Designing an antibody Fv against a tick TIL domain-containing protein

The target is a TIL domain-containing protein from hard ticks (Ixodidae), or possibly one domain of it: MRQRFKSSLSPTSEGGSSGGSSFPACGPGEVFKECESSSCGELSCAKPEPTDECSRDCAYQCFCDRGLYRNSLGICVPLARCDRPPAA

The starting binder is an antibody Fv: VH: QVQLVESGGGLVKPGGSLRLSCAASGFTFSNSLTSWVRQAPGKGLEWVGRIISLGNGATTDYAAPVKGRFTFSRDDSKNTLYLQMSSLKTEDTALYYCTTQEIEGNRLILDRDYWGQGTLVTVSS VL: DIQMTQSPSSLSASVGDRVTITCRASQSVRFWLNWYQQKPGKAPKFLIYAGDSLAGGVPSRFRGSGSGTDFTLTISSLQPEDFATYYCQQMSKTPSTFGQGTKVEIK

The two are predicted to dock like this:
């Protein structure tokens, strides 16, 4: 199944004519990126080290901002918080 | 098959306004990146701006020379995007192309890049 | 803004020649670079995407290469129908930008 449009972007504009519509702000610690590699747009707690090998795709979605890491709950946290248990 | 048809070009005096249309068939603008690219007579290609449409939402960006004067809008019932131009200047004289790329999910489909044939805008006293 | 500089601005070549056009970006665009062919009075025709991938229906004599800041379009054996102006375009950052164009003339 294709990656769904709404899972990565939360638009606030209505259908019809819209000439400068805003998307909803990304979640806490996230920034919206345009045409970003889906494998290199953010770091995760599972893989906290950057890589030079990035997927050759062009994703439009929210990513964790610099200095933050996506944990197993999908939340962007500082590296020190990555040891927090997901089921706690 | 995807087709893009631009319309609405013509002669307008400096300071005037004009609305260009880009009508699509073979896809919908609800998941697309659409750009306007212009070409002044005898000159190269110049990006004017783009609208990224993802479901009910959209975001726009414009080249510096047109920012504040040009605005995109979308009419889903007609599957048409508009470029509203105001405060036109002689340097806006160009052939205006509508170009589009499809988006699936949140990913641009890099090999699906389509162009219309353009509509001519002449800004002259 | 990312500036795209093409070289040369124009060239003349004979049918059968190997033609090379370069495109240099003022900062890395990684692989987000397209090439287009434009004949007089026509819309640009999509040739190459992602720096090196051939668009549908484009003859195999066209080849794109490079990444980062330096990109090359090569025509391995020039044909009469290849007389045109060629543009590169970066898709990495807004505002998207085109090179100034390279006019290829057949001797």
């Amino acid at each position: 199944m294709r990656q769904r449009f709404k899972s990565s972007l939360s638009p606030t504009s209505e259908g019809g004519s819209s000439g400068g519509s805003s998307f909803p702000a990304c979640g806490p610690g996230e920034v919206f990126k345009e045409c970003e590699s889906s494998s290199c747009g953010e770091l995760s707690c599972a893989k906290p080290e950057p890589t030079d090998e990035c997927s050759r795709d062009c994703a439009y979605q929210c990513f964790c901002d610099r200095g933050l890491y996506r944990n197993s709950l999908g939340i962007c946290v500082p590296l020190a918080r990555c040891d927090r248990p997901p089921a706690a | 098959q995807v087709q893009l048809v631009e319309s609405g070009g013509g002669l307008v005096k400096p300071g005037g306004s004009l609305r260009l249309s880009c009508a699509a068939s073979g896809f919908t603008f609800s998941n697309s990146l659409t750009s306007w690219v212009r070409q002044a007579p005898g000159k190269g290609l110049e990006w004017v701006g783009r609208i990224i449409s993802l479901g009910n939402g959209a975001t726009t960006d414009y080249a510096a020379p047109v920012k504040g004067r040009f605005t995109f809008s979308r009419d889903d019932s007609k599957n048409t995007l508009y470029l509203q131009m105001s405060s036109l200047k002689t340097e806006d004289t160009a052939l205006y192309y509508c170009t589009t790329q499809e988006i699936e999910g949140n990913r641009l489909i890099l090999d699906r890049d389509y162009w219309g044939q353009g509509t001519l805008v002449t800004v002259s006293s | 803004d990312i500036q795209m500089t093409q070289s040369p601005s124009s060239l003349s070549a004979s049918v059968g020649d190997r033609v090379t056009i370069t495109c240099r970006a003022s900062q890395s665009v990684r692989f987000w670079l397209n090439w287009y062919q434009q004949k007089p009075g026509k819309a640009p025709k999509f040739l190459i995407y992602a720096g090196d991938s051939l668009a549908g229906g484009v003859p195999s004599r066209f080849r794109g290469s490079g990444s980062g800041t330096d990109f090359t379009l090569t025509i391995s054996s020039l044909q009469p129908e290849d007389f045109a102006t060629y543009y590169c375009q970066q898709m990495s950052k807004t505002p998207s930008t085109f090179g100034q164009g390279t006019k290829v003339e057949i001797k």

Binder residues are marked HC (heavy chain) or LC (light chain), and unmarked residues belong to the target. Numbering runs sequentially along each chain shown, following no antibody scheme. Every structure here, and every gain, loss or tie, is computed rather than measured.

The site centres on two target strands, Glu34 to Glu36 and Ala59 to Gln61, and their neighbouring loops. At the start, HC Asn106 and HC Leu108 in CDR-H3 form backbone-to-backbone hydrogen bonds with Tyr60 and Cys58, respectively, while CDR-H2 rests against Phe23, Glu34 and Tyr60. Salt bridges join HC Arg50 to Glu34, HC Arg107 to Asp57, LC Arg30 to Glu36, and LC Asp52 to Arg56.

Candidate 1. Q: What's HC p.Gly55Leu likely to do to binding? A: Likely nothing. Neither glycine nor leucine finds a lasting target contact at this CDR-H2 position, so although the pose shifts, the added hydrophobic surface seems to have nothing to cover. We keep the starting design.

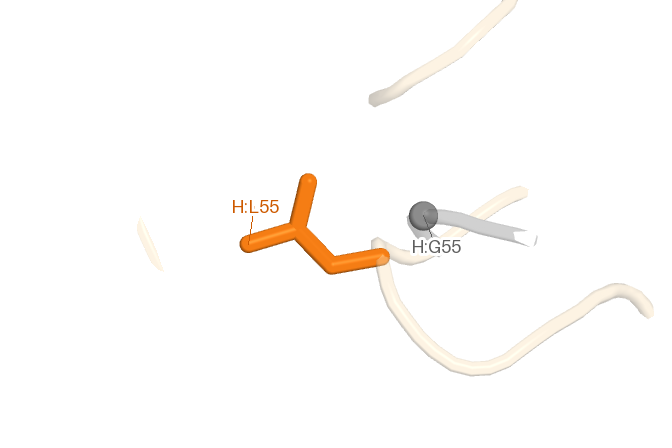
HC p.Gly55Leu is overlaid in the new pose, with the old residue gray and the new one orange; target residues, blue in other close-ups, are too distant to appear. In every panel, a dashed line is a polar contact in that particular model; the discussion ignores those that don't recur across predictions.

Candidate 2. Q: Can you predict the consequence of HC p.Asn56Gly for target engagement? A: Probably stronger engagement. This CDR-H2 position has no stable target contact before or after, and HC Asn106 loses its hydrogen bond to Gln61 as the pose moves, so the contacts don't explain the gain. Perhaps glycine lets the loop bend more comfortably. This becomes the best design so far.

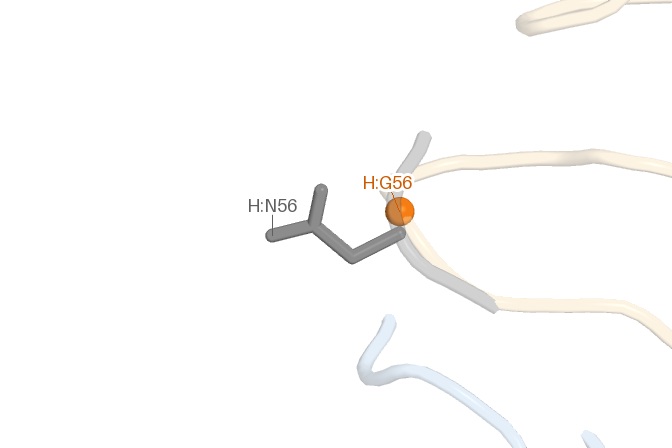
HC p.Asn56Gly is overlaid in the new pose, with no target residue near enough to draw.

Candidate 3. Q: Does HC p.Gly55Ala compromise recognition of the target? A: Yes, predicted recognition is compromised. Glycine has no regular partner, and alanine only grazes Phe23 in a shifted pose. Bulk alone is a poor explanation, since leucine is tolerated here in the starting design, though the new HC Gly56 next door may alter what the loop accepts. We drop the edit.

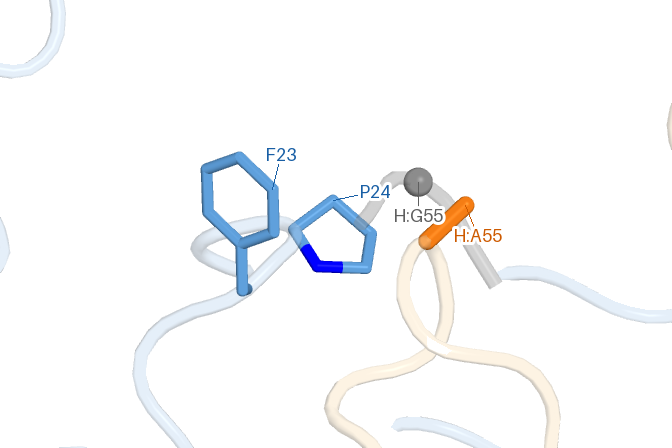
HC p.Gly55Ala is shown with target Phe23 and Pro24.

Candidate 4. Q: Does HC p.Gly55Asn + HC p.Gly57Ala + HC p.Asn106Gly undermine what the best design so far already does well? A: Yes, it is predicted to undermine it. In CDR-H2, HC position 55 still lacks a steady contact, and HC position 57 still only brushes Phe23. In CDR-H3, glycine keeps the backbone bond to Tyr60 but gives up asparagine's packing against Gln61. As the pose shifts, HC Leu54 gains packing with Phe32 and LC Arg30 bonds to the Cys35 backbone, while HC Leu110 loses its packing with Cys58. No single edit can be blamed, and none is kept.

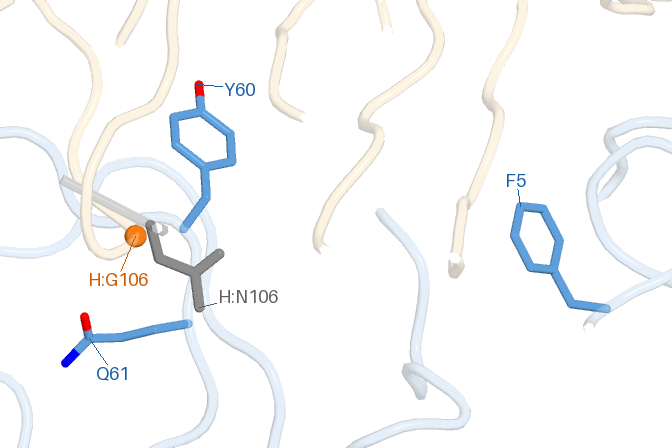
HC p.Asn106Gly is shown with target Phe5, Tyr60 and Gln61.

Candidate 5. Q: Does HC p.Gly55Asn + LC p.Trp32Arg + LC p.Met91Tyr give better affinity than the best design so far has? A: No, about equal predicted affinity. In CDR-L1, tryptophan lies against Cys35 and Asp57, whereas arginine lets go of Asp57, stays against Cys35 and hydrogen-bonds to its backbone. In CDR-L3, tyrosine turns methionine's faint touch on Cys35 into packing, and HC Asn55 finds no steady partner. The gains and losses may cancel, and we set all three edits aside.

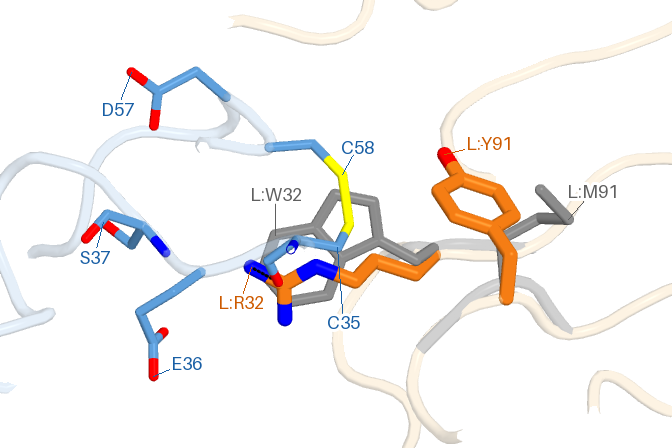
LC p.Trp32Arg + LC p.Met91Tyr is shown with target Cys35, Glu36, Ser37, Asp57 and Cys58.

Candidate 6. Q: If I may ask, does HC p.Leu108Ile reduce how well the binder holds on? A: Yes, the modelled hold is reduced. Like leucine, isoleucine bonds to the Cys58 backbone and nestles against Cys58 and Tyr60. But it branches closer to the backbone, which may change how CDR-H3 sits. The pose shifts, and packing is lost between HC Ile52 and Glu34, HC Asn106 and Gln61, and HC Leu110 and Cys58. New hydrogen bonds from HC Asn106 to Gln61 and from LC Trp32 to the Asp57 backbone apparently don't compensate. Leucine stays.

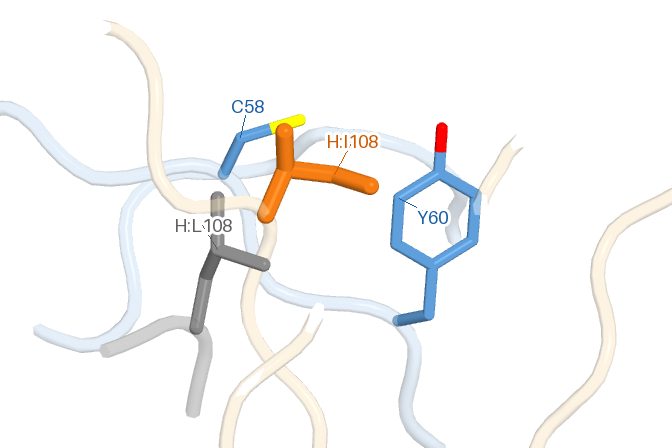
HC p.Leu108Ile is shown with target Cys58 and Tyr60.

Candidate 7. Q: What's HC p.Leu33Met likely to do to binding? A: Likely diminish it. Either side chain at this CDR-H1 position merely skims Tyr60, so the cost may be indirect. In the shifted pose, HC Ile52 again loses its packing with Glu34, and HC Asn106 trades packing against Gln61 for a hydrogen bond. We discard the edit.

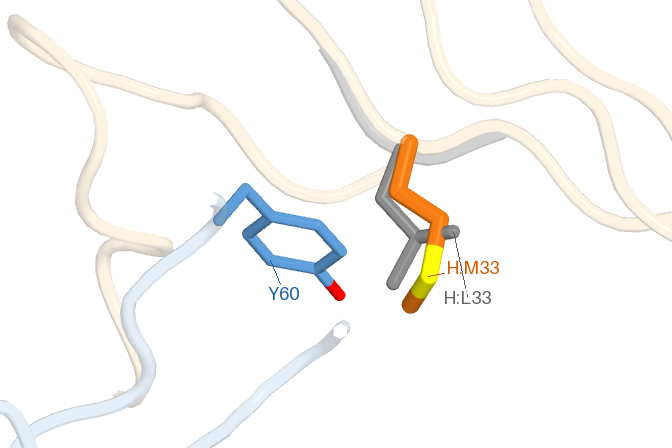
HC p.Leu33Met is shown with target Tyr60.

Candidate 8. Q: What consequence do you predict for target engagement from HC p.Arg107Ile? A: Probably no change in engagement. Isoleucine cannot form arginine's salt bridge with Asp57, but it preserves the packing against Asp57 and Ala59 as the pose adjusts. This suggests that the charge at this CDR-H3 position is dispensable. Arginine remains in the best design so far.

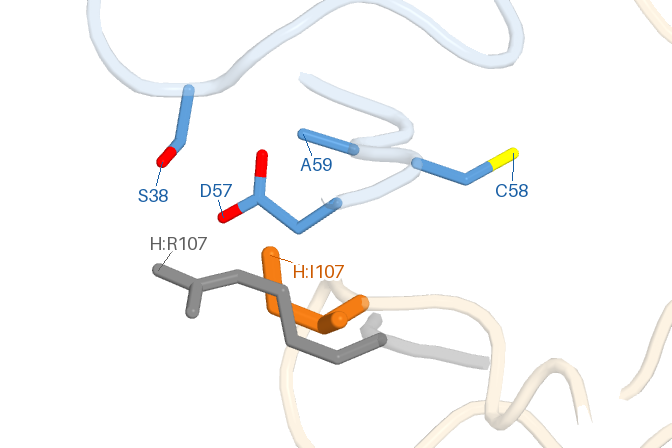
HC p.Arg107Ile is shown with target Ser38, Asp57, Cys58 and Ala59.

Candidate 9. Q: Does HC p.Leu108Arg + LC p.Phe31Val + LC p.Thr94Asp compromise recognition of the target? A: Yes, predicted recognition is severely compromised. HC Arg108 keeps leucine's contacts, adding packing with Cys35 and a hydrogen bond to the Glu34 backbone, but it brings a charge among largely nonpolar side chains. In CDR-L1, the smaller valine hardly reaches Arg56, where phenylalanine packs. In CDR-L3, aspartate replaces threonine's light touch on Glu34 with a like charge. The pose shifts: HC Ile103 meets Tyr60 and HC Asn106 bonds to Gln61, but CDR-H2 loses packing with Glu34 and Phe23. Any of the edits could contribute, and all are dropped.

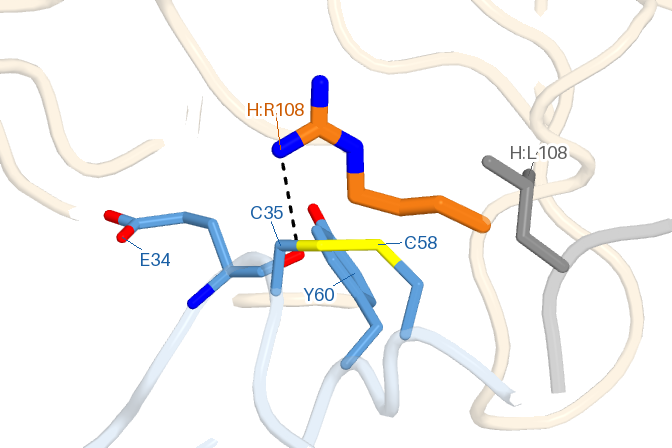
HC p.Leu108Arg is shown with target Glu34, Cys35, Cys58 and Tyr60.

Candidate 10. Q: Does HC p.Leu108Met + HC p.Leu110Val + LC p.Phe31Tyr undermine what the best design so far does well? A: Yes, in the model it does. Methionine retains leucine's contacts and also reaches Glu34, while HC Val110 still sits against Cys58. Tyrosine stays against Arg56 and adds a hydrogen bond to the Ser55 backbone, and the shifted pose brings HC Ile103 onto Tyr60. These added contacts leave the loss unexplained. Nothing carries forward.

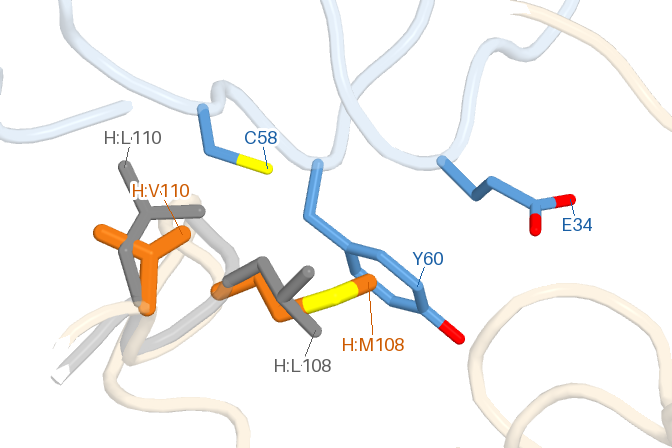
HC p.Leu108Met + HC p.Leu110Val is shown with target Glu34, Cys58 and Tyr60.

Candidate 11. Q: Does HC p.Gly55Asn + HC p.Arg107Ile + LC p.Trp32Arg give better affinity than the best design so far has? A: Yes, better predicted affinity. HC Asn55 just reaches Pro24, where glycine has no steady contact. HC Ile107 covers Asp57 and Ala59 without the salt bridge, and LC Arg32 lies against Cys35 and Cys58 instead of tryptophan's Cys35 and Asp57. With the shift in pose, LC Phe31 gains packing with Asp57, LC Arg30 exchanges its Glu36 salt bridge for a bond to the Cys35 backbone, and HC Leu110 loses its packing with Cys58. Each edit has appeared in a neutral candidate, so they may work together, and none earns sole credit. All three join HC Gly56 in the best design so far.

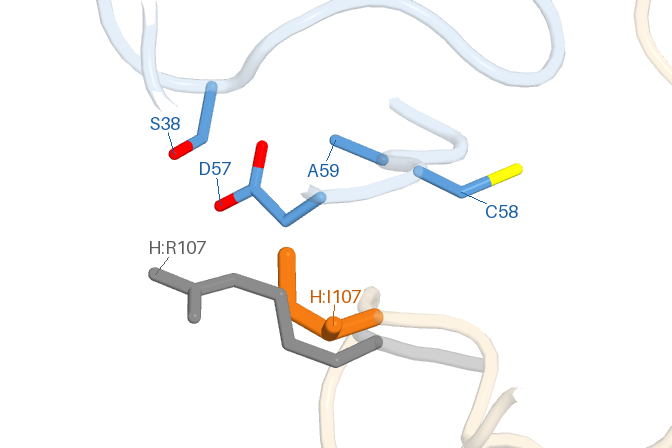
HC p.Arg107Ile is overlaid in the new pose with target Ser38, Asp57, Cys58 and Ala59.

Candidate 12. Q: Forgive my asking, but does HC p.Ile109Asp reduce the binder's hold on the target? A: Yes, the expected hold is reduced. Neither residue contacts the target consistently, yet the pose moves and HC Leu54 loses its packing against Tyr60. Isoleucine may support CDR-H3 from within, a job that charged aspartate would do poorly. We keep isoleucine.

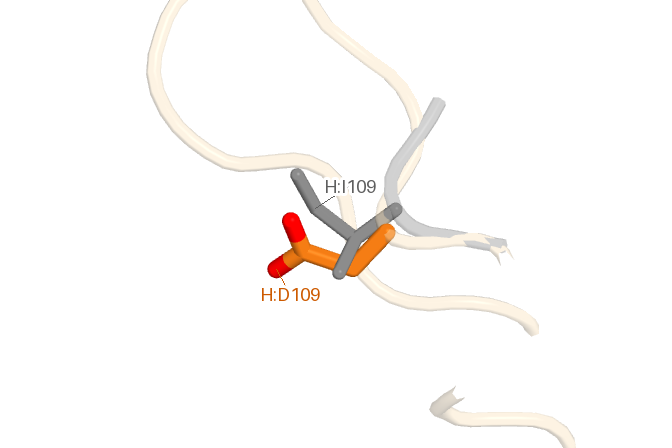
HC p.Ile109Asp is overlaid in the new pose, with no target residue near enough to draw.

Candidate 13. Q: What's HC p.Asn106Gly likely to do to binding on its own? A: Likely nothing. The bond to Tyr60 uses the backbone and survives removal of the side chain. Packing against Gln61 disappears, perhaps offset by HC Leu54 meeting Phe32 in the shifted pose. The edit is not adopted.

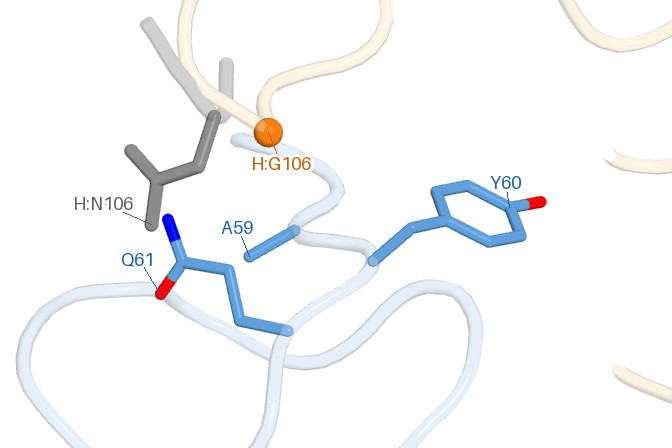
HC p.Asn106Gly is shown with target Ala59, Tyr60 and Gln61.

Candidate 14. Q: Can you predict how HC p.Ile52Arg + LC p.Arg32Thr + LC p.Ala50Ser affects target engagement? A: Probably much weaker engagement. In CDR-H2, isoleucine's packing against Glu34 and Tyr60 dwindles to a graze with arginine. The short LC Thr32 loses arginine's contacts with Cys35 and Cys58, and LC Ser50 in CDR-L2 loses alanine's slight touch on Arg56. The binder takes a different pose, plausibly because both chains lose support at once. We cannot separate the three effects, and we keep none of the edits.

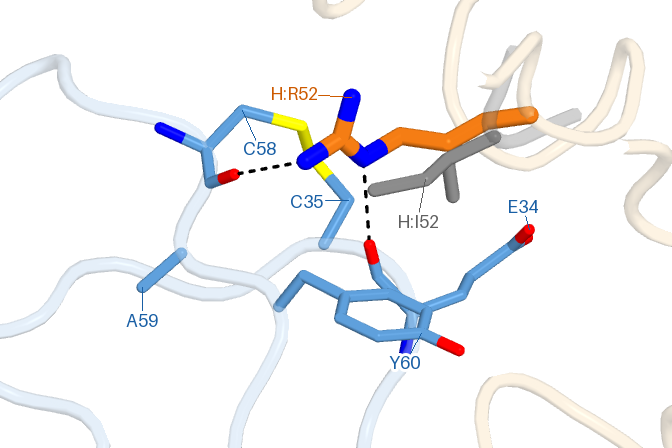
HC p.Ile52Arg is shown with target Glu34, Cys35, Cys58, Ala59 and Tyr60.

Candidate 15. Q: Does LC p.Ser92Asn compromise recognition of the target? A: No, predicted recognition is essentially unaffected. Serine in CDR-L3 brushes Glu34 and Cys35, while asparagine, in a shifted pose, brushes only Cys35. Such marginal contacts probably contribute little. Serine stays.

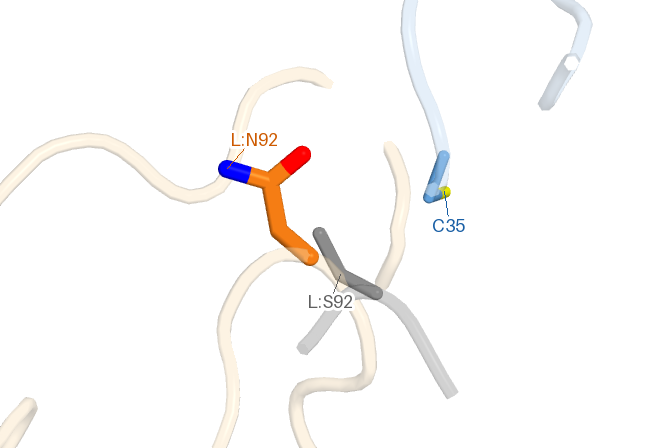
LC p.Ser92Asn is shown with target Cys35.

The best design overall is candidate 11, which carries HC p.Gly55Asn + HC p.Asn56Gly + HC p.Arg107Ile + LC p.Trp32Arg. It is predicted to be far better than the start, with moderate confidence in its modelled interface.

Its sequence is: VH: QVQLVESGGGLVKPGGSLRLSCAASGFTFSNSLTSWVRQAPGKGLEWVGRIISLNGGATTDYAAPVKGRFTFSRDDSKNTLYLQMSSLKTEDTALYYCTTQEIEGNILILDRDYWGQGTLVTVSS VL: DIQMTQSPSSLSASVGDRVTITCRASQSVRFRLNWYQQKPGKAPKFLIYAGDSLAGGVPSRFRGSGSGTDFTLTISSLQPEDFATYYCQQMSKTPSTFGQGTKVEIK

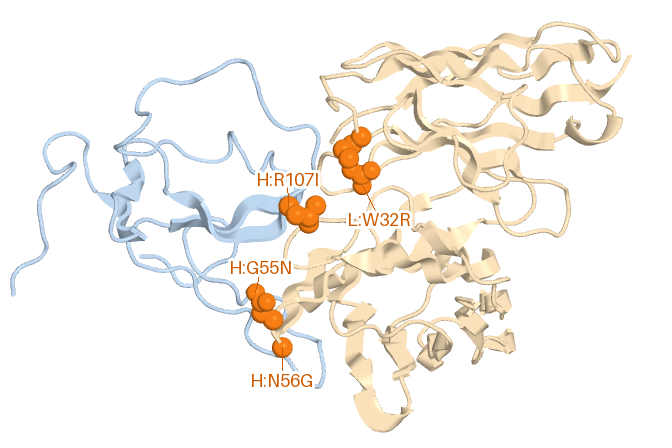
The final complex shows the target in pale blue and the binder in pale orange, with side chains that differ from the start as orange spheres.

So what does this target want from a binder? The predictions favor a CDR-H3 whose backbone pairs with Cys58 and Tyr60. Leucine is preferred at HC position 108, while HC position 106 can spare its side chain. HC position 107 covers Asp57 and Ala59 without needing a charge. In CDR-H2, the favored arrangement has hydrophobic HC Ile52 and HC Leu54 against Tyr60, HC Leu54 and HC Thr59 against Phe23, and glycine at HC position 56.

Around that core, the favored design pairs HC Arg50 with Glu34 and LC Asp52 with Arg56. Aromatic LC Phe31 covers Arg56 and Asp57, LC Arg30 bonds to the Cys35 backbone, and neutral LC Thr94 bonds to Glu34. The long LC Arg32 spans Cys35 and Cys58, and is favored in company with HC Asn55 and HC Ile107.

The predictions argue against isoleucine at HC position 108, aspartate at HC position 109, methionine at HC position 33 and alanine at HC position 55. Less certainly, because these edits come in groups, they discourage arginine at HC positions 52 and 108, small side chains at LC positions 31 and 32, and a negative charge beside Glu34. Extra contacts alone do not ensure better predicted binding, and residues with no steady target contact can still matter.